# Mutating a minibinder against BsSco

The surface that the binder covered on BsSco, a protein from Bacteroidota, consisted largely of loops, bordered by short stretches of strand and helix. It mixed nonpolar side chains with charged groups and exposed backbone. Every structure and binding outcome described here was computed, and none was measured experimentally.

Target sequence: MKMRGIYALFLLLGMIACQTKEKPEIVTIGKAPSFTFTNQNNQTINNETYAGMVYVVDFFFTDCPTICPVMTNNMVKIQNELKDKNVGFASFSINPEEDTPEVLKAYAQKKGATSANWHFLTGEVDAIYDLSNKGFNLHVEEVAGDIHRFEHSGLFALIDQHGNIVSRKGKDGKPIIYYNGLNDSQVKMLIEDIKSLIE

Starting sequence of the 80-residue binder: PPKSYDDMTPAQRAYFDRQLKGVQYRNYLRGYRFYLYDRLAEIDDKDSPEAQKIQKEIEESKQEHKKQLAADKADAARNQ

Here is the predicted structure of the unmutated complex.
Amino acid sequence: MKMRGIYALFLLLGMIACQTKEKPEIVTIGKAPSFTFTNQNNQTINNETYAGMVYVVDFFFTDCPTICPVMTNNMVKIQNELKDKNVGFASFSINPEEDTPEVLKAYAQKKGATSANWHFLTGEVDAIYDLSNKGFNLHVEEVAGDIHRFEHSGLFALIDQHGNIVSRKGKDGKPIIYYNGLNDSQVKMLIEDIKSLIE
Amino acid sequence: PPKSYDDMTPAQRAYFDRQLKGVQYRNYLRGYRFYLYDRLAEIDDKDSPEAQKIQKEIEESKQEHKKQLAADKADAARNQ
């Protein structure tokens, strides 16, 4: 054993390569809920629009004063980093009565949300609230008189090519469930996990 | 609206920090409980050590969520 320094070096390099190639485990945590809504181009969008595609889900509204500008900028960052990949985005408005298809189109153009696979979705308010609260288990509530108007999630959900909601396991071995769209390191983590899914 | 965190007023930063830390943590705790309910539903023996561990985690998540909600409401009241 001591006489084979070249073999010890190969073993050490093999161990280093193995350690550097270790990927975070991604686990299924549920199935994406069924949805049907209208996008910024007056097109009907449902789960089949994203068939075979990895996509990211968030909940927003165009008149959001604080967190949505940051969330949308981070979603545009994901779009731009992955522009050559078959990746989708579904952004559901929690204020659909004001966020008409025309308003959403102007918003998408203003923000640089240019991917053909990025749909800004509007429709019945109760259906969008049920999708968030019951489908994704993400709290949304209208708060009367509040300048922010709504309590809602800044989290991004990741959907794999099979329509499953997936999550990275954190260092504690627990799924993180969703990605914090306000947190730069978790947005970076989401980009890495999307790349891992699409290979 | 501000272009970035650095352009925010102190009140806007307080709201943003609450959203970043408190509100997203409550959303995580909610999502994790529903994941645990699904895991528990797949276990036939609800008295098994595995099922008991999941039930304990569900209860801990509920208590932590309640604690964080109270803290976030108190913080919001201070910044109105």

The binder's first helix lay across this surface. Near one end, binder F16 rested against target T66, I67, V70 and L182. In the middle, binder Q24, N27 and R30 hydrogen-bonded to the target backbone. Farther along, binder Y28, Y32 and Y35 covered target I29 and K174 to I177, while E57 on the second helix paired with target K174. All mutations were in the binder, and each variant was made from, and compared with, the best design so far.

## 1. Q19N and Y28H

Predicted affinity for the Q19N/Y28H variant went down. Binder Q19 had touched target I67, and Y28 had lain against target I176 and I177. Neither replacement kept a steady contact, and the binder adopted a different pose. The smaller side chains may have covered these isoleucines poorly, although their effects were not separated. The starting design was retained.

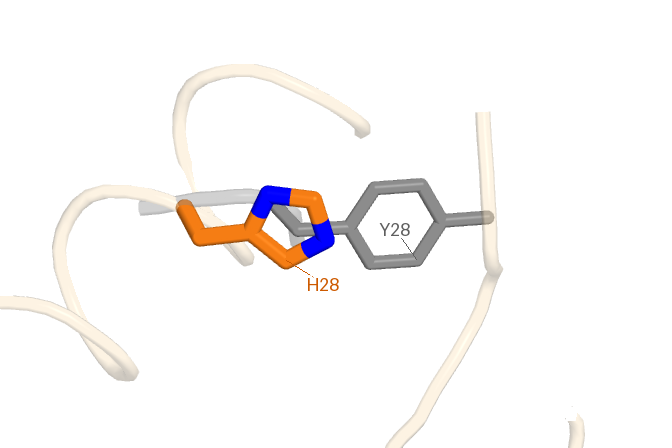
Y28H, with the old binder overlaid on the new pose, the old side chain gray and the new one orange; no target residue (blue in these close-ups) is near enough to appear. These views use one predicted model apiece and draw its polar contacts as dashes; the text follows the consensus of the predictions, so the two can differ.

## 2. A11K and F16Y

Against the starting design, A11K with F16Y likely won on binding. Position 11 made no steady target contact before or after. The ring at position 16 stayed against target T66 and I67, exchanged V70 and L182 for I147 and H148, and hydrogen-bonded to T66. A hydroxyl-bearing ring plausibly suited this partly polar site, but neither mutation was tested alone. Both were carried forward.

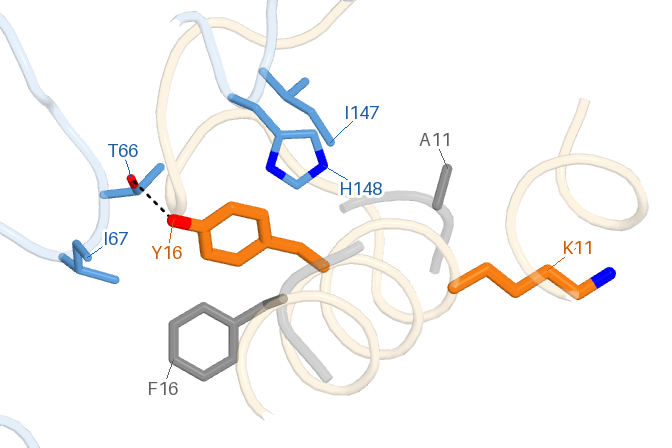
F16Y and A11K with target T66, I67, I147 and H148, the old binder overlaid on the new pose.

## 3. Q24D and F34W

When Q24D and F34W were tried, modelled binding held steady. Binder Q24 had contacted target L155 and hydrogen-bonded to N180, whereas the shorter aspartate bonded to S153. W34 gave up the phenylalanine's contact with target N137 and only grazed I29. The pose shifted, bringing the binder's N-terminus onto the target but breaking the salt bridge from binder R26 to target E151. Gains and losses may have cancelled, and neither mutation was kept.

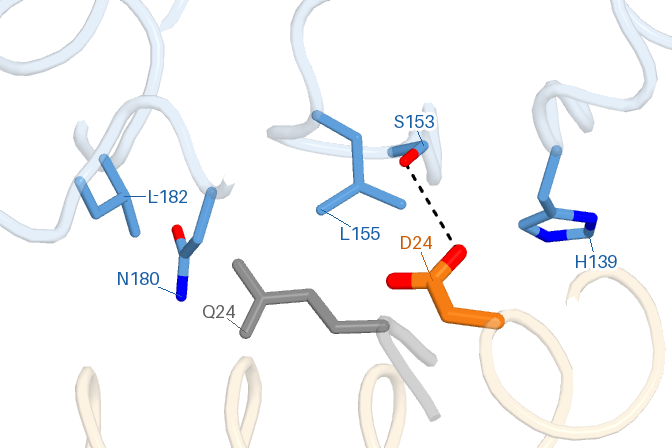
Q24D with target H139, S153, L155, N180 and L182.

## 4. Q19R

Introduced into the binder, Q19R improved the predicted affinity. In the best design so far, this first-helix glutamine had no steady partner. Arginine formed a salt bridge with D146 in a target loop, suggesting that its length and positive charge put an idle position to use. Q19R was carried forward.

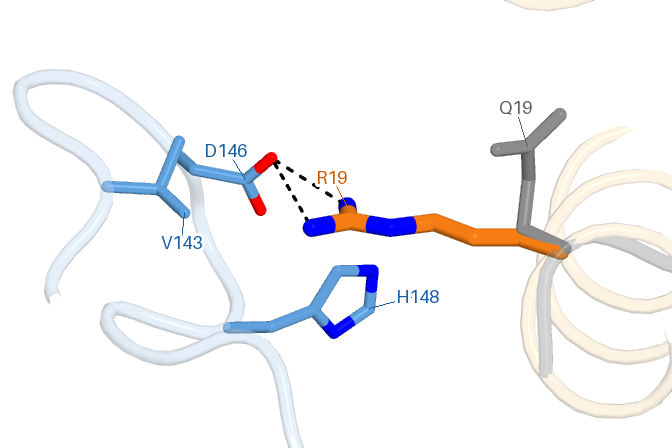
Q19R with target V143, D146 and H148.

## 5. R19Y and F34R

With R19Y and F34R installed, the design was expected to be an equivalent binder. Y19 lost the salt bridge to target D146 and leaned against E151. R34 retained the contact with target N137 and added hydrogen bonds to the backbone of K31 and G135. Arginine is a good donor for exposed carbonyls, so these bonds may have offset the lost charge pair. The variant was set aside.

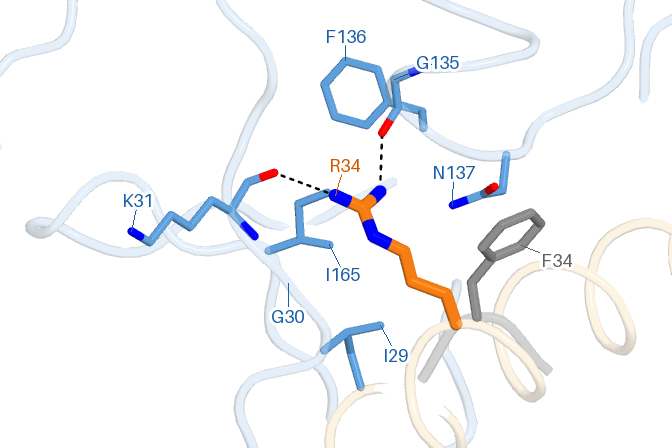
F34R with target K31, G135, N137 and neighboring residues.

## 6. V23N and Y32E

Much weaker binding was computed for V23N with Y32E. Binder V23 had sat against target E151 and S153, and Y32 had covered target K174, P175 and I177. The variant could not be placed on the target with confidence, so its contacts were unknown. Replacing a compact nonpolar group and an aromatic ring with polar groups probably removed useful packing, though either change could have dominated. Both were discarded.

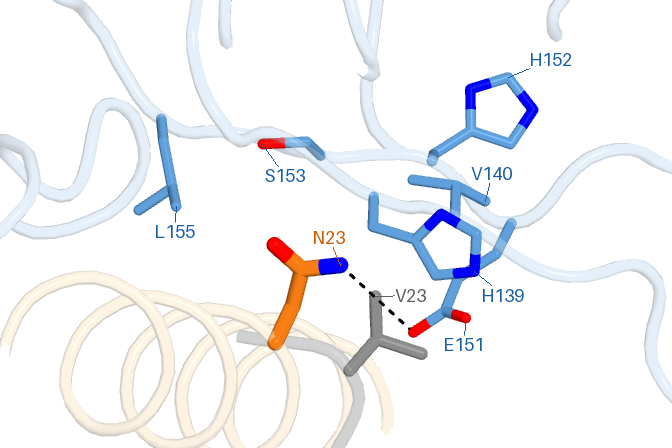
V23N with target H139, E151, H152 and S153.

## 7. Y16F and Y35L

Predicted affinity for the Y16F/Y35L variant fell sharply. Binder F16 kept the ring contacts but could not hydrogen-bond to target T66. L35 still reached target I29 but lost P175 and I177, and neighboring binder Y32 also came away from P175. Loosening both ends of the interface together may explain the size of the drop. Both tyrosines were retained.

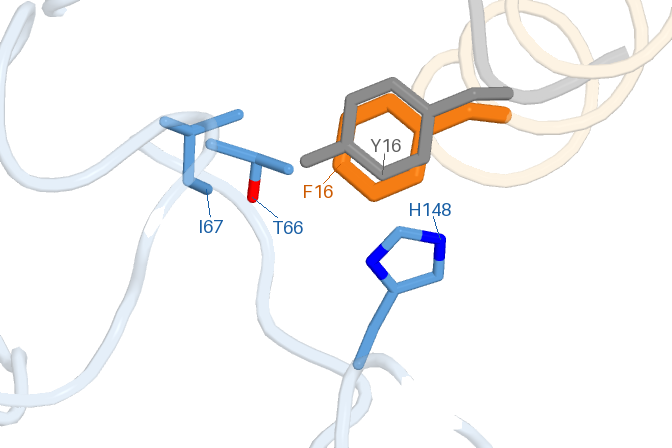
Y16F with target T66, I67 and H148.

## 8. N27T

Against the best design so far, N27T likely tied on binding. The asparagine, midway along the first helix, had touched target L138 and hydrogen-bonded to the H139 backbone. Threonine lost that bond, but added contacts with target L155 and Y178 and bonded to N137 through its own backbone. Binder R30 also rearranged its hydrogen bonds. The site seemed to accept nonpolar contact in exchange for a polar one, and N27 stayed.

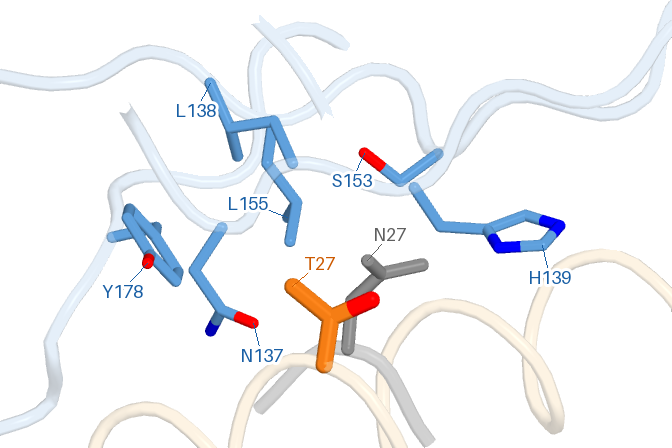
N27T with target N137, L138, H139, L155 and Y178.

## 9. E57R

When E57R was tried, modelled binding dropped steeply. By this stage binder E57, on the second helix, only brushed target K174, yet the arginine variant had no reliable binding pose. Repulsion between arginine and that lysine was a possible cause, since the loss of so faint a contact explained little. E57 was retained.

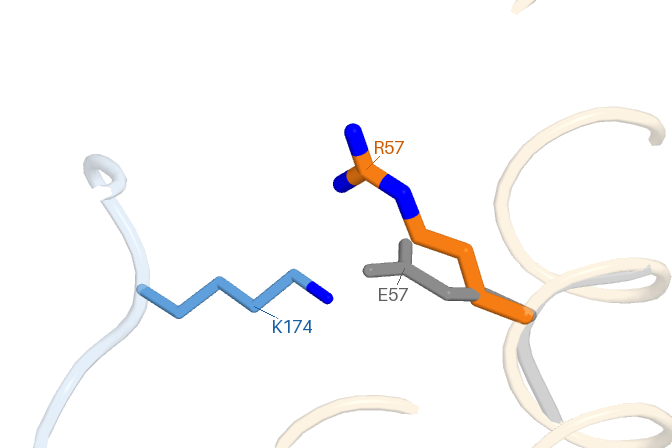
E57R with target K174, the variant overlaid on the earlier design's pose.

## 10. R19G and Q24L

Introduced together, R19G and Q24L severely compromised the predicted affinity. G19 lost the salt bridge to target D146, and glycine also tends to destabilize helices. L24 touched target L155 and N180 but could not reproduce the glutamine's hydrogen bonds to N180 and the S153 backbone. Either loss could have driven the result, and neither mutation was kept.

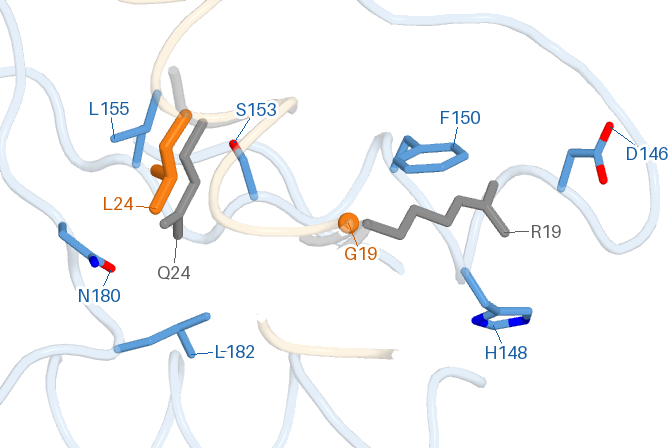
Q24L and R19G with target D146, S153, L155 and N180.

## 11. N27V and R30E

With N27V and R30E installed, the binder was predicted to perform about as well as before. V27 gave up the bond to the target H139 backbone but nestled among L138, H139, L155 and Y178. E30 stayed against target N137 without the arginine's bonds to the N133 and N137 backbone. The extra packing, along with a new salt bridge from binder R19 to target E151, may have compensated. The variant was not adopted.

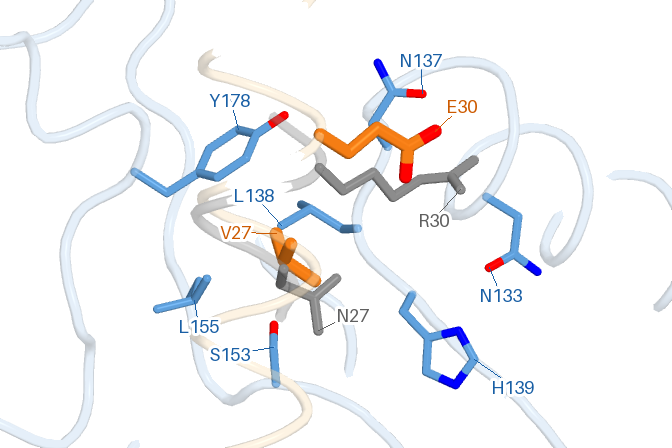
N27V and R30E with target N133, N137, L138, H139, L155 and Y178.

## 12. Q55R

Essentially unaltered binding was computed for Q55R. Neither side chain at this second-helix position made steady contact with the target, which probably explained why the added charge mattered little. Binder Y16 lost its contact with target I67 without evident cost. Q55 was retained.

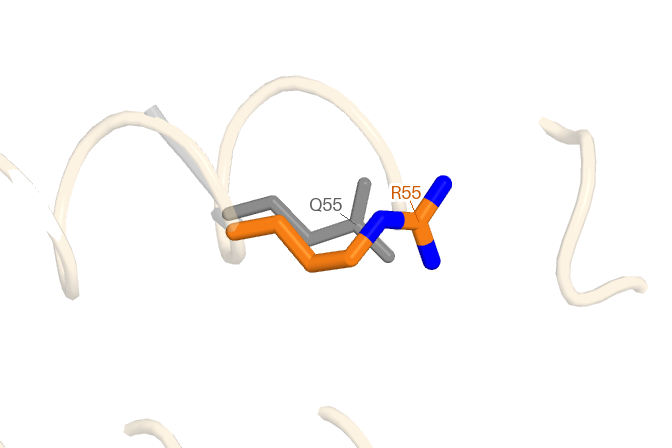
Q55R, with no target residue near enough to be drawn.

## 13. N27D and D38N

Predicted affinity for the N27D/D38N variant went up. D27 preserved the contact with target L138 and the bond to the H139 backbone, while adding packing against H139 and a hydrogen bond to S153. Binder D38 had only skimmed target I29 and G30, but N38 hydrogen-bonded to the I29 backbone. Unlike a carboxylate, an amide can donate to a carbonyl, which may have helped secure this end of the helix. Elsewhere, binder F34 reached target I29, and binder R19 paired with target E151 as R26 let go of it. Both mutations were carried forward, with their separate contributions unresolved.

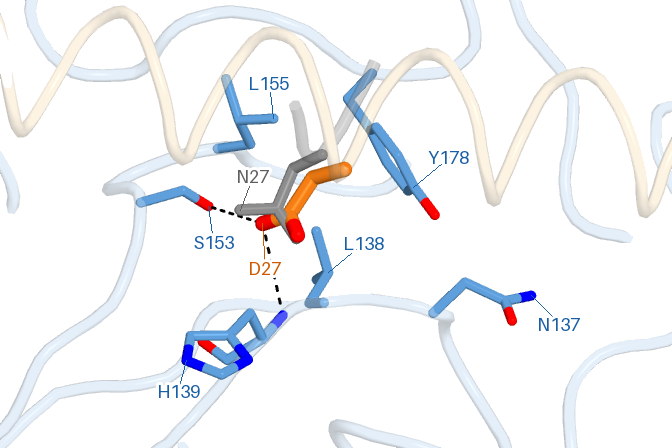
N27D with target L138, H139, S153 and neighboring residues.

## 14. Y16F and D27N

Against the best design so far, Y16F with D27N likely made no difference to binding. Binder F16 lost the hydrogen bond to target T66 but kept its ring contacts, while N27 still bonded to target S153 and the H139 backbone. Neither the hydroxyl at 16 nor the charge at 27 therefore appeared essential here. This hinted that N38 had contributed to the preceding gain. Y16 and D27 were retained.

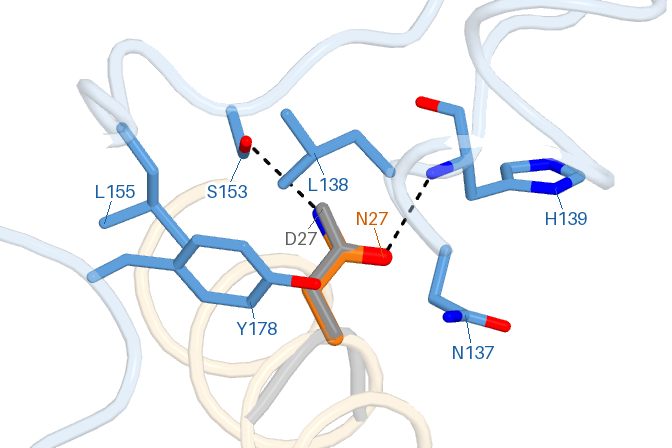
D27N with target L138, H139, S153 and neighboring residues.

## 15. Y35L

When Y35L was tried alone, modelled binding was about the same. Leucine contacted target I29 and P175, just as the tyrosine did in this background, so nonpolar bulk seemed sufficient. The steep loss in variant 7 may have required both of its mutations, or the absence of D27 and N38. Y35 stayed.

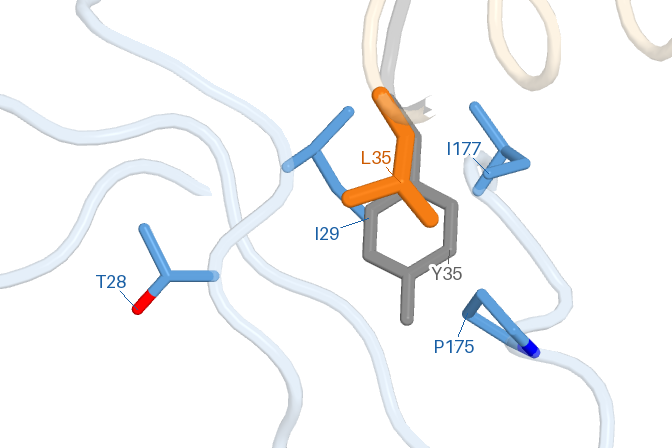
Y35L with target T28, I29, P175 and I177.

## 16. P1M and L20V

Introduced into the binder, P1M and L20V conserved the predicted affinity. The N-terminal proline had scarcely reached target D146, whereas methionine lay against I147. Binder L20 had rested on target I67 and S153, which the shorter valine only grazed. Renewed interactions from binder R19 to target D146 and from binder Q24 to target N180 may have balanced the looser fit. Neither mutation was kept.

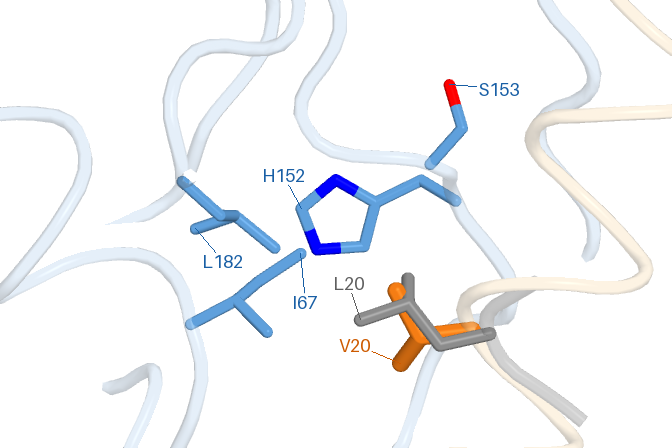
L20V with target I67, H152, S153 and L182.

## 17. L20E and E57Y

With L20E and E57Y installed, the design was predicted to bind comparably. E20 left target I67 but contacted S153 and L182 and hydrogen-bonded to the G154 backbone, and binder R19 switched from target E151 to D146. Y57 made no steady target contact. Its tolerance suggested that the trouble with E57R came from introducing arginine rather than removing glutamate. The variant was not adopted.

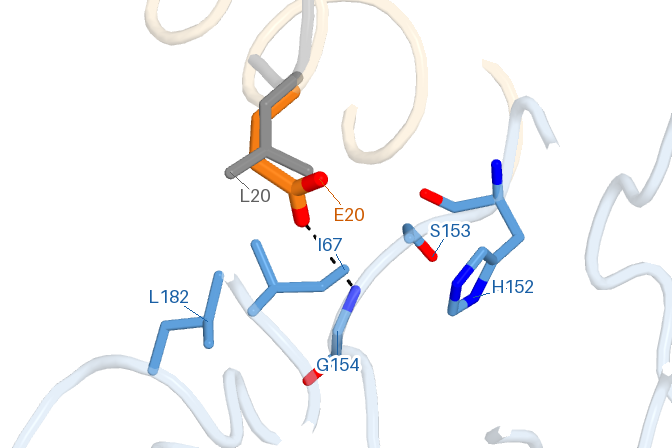
L20E with target I67, S153, G154 and L182.

## The final design

Variant 13 was the best overall, carrying A11K, F16Y, Q19R, N27D and D38N. It was predicted to bind far better than the starting design, with a confidently modelled interface.

Final sequence: PPKSYDDMTPKQRAYYDRRLKGVQYRDYLRGYRFYLYNRLAEIDDKDSPEAQKIQKEIEESKQEHKKQLAADKADAARNQ

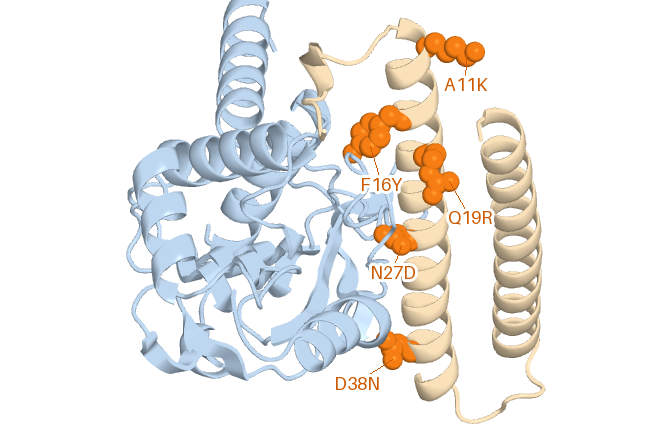
The final complex, with the target pale blue, the binder pale orange and side chains that differ from the start as orange spheres.

## What BsSco wants from a binder

The predictions favored one helix with aromatic contacts toward both ends and hydrogen bonds along its middle. At one end, they favored a ring at binder position 16 against target T66, I67 and H148, and arginine at 19 within reach of target D146 or E151. In the middle, they supported valine at 23 and a hydrogen-bonding residue at 24 near target S153. Position 27 accepted small polar or branched side chains beside target L138 and H139, while 20 and 30 tolerated substitution in paired changes. At the other end, the best design placed Y28, Y32 and a bulky residue at 35 over target I29 and K174 to I177, with an amide at 38 bonding to the I29 backbone.

The clearest single change to avoid was arginine at binder position 57, near target K174. The predictions also disfavored shortening 19 and 28 together, making 23 and 32 polar, and removing the polar side chains at 19 and 24. Replacing both tyrosines at 16 and 35 was costly in the background where it was tried. Those warnings apply to the pairs, since the variants did not establish which member was responsible.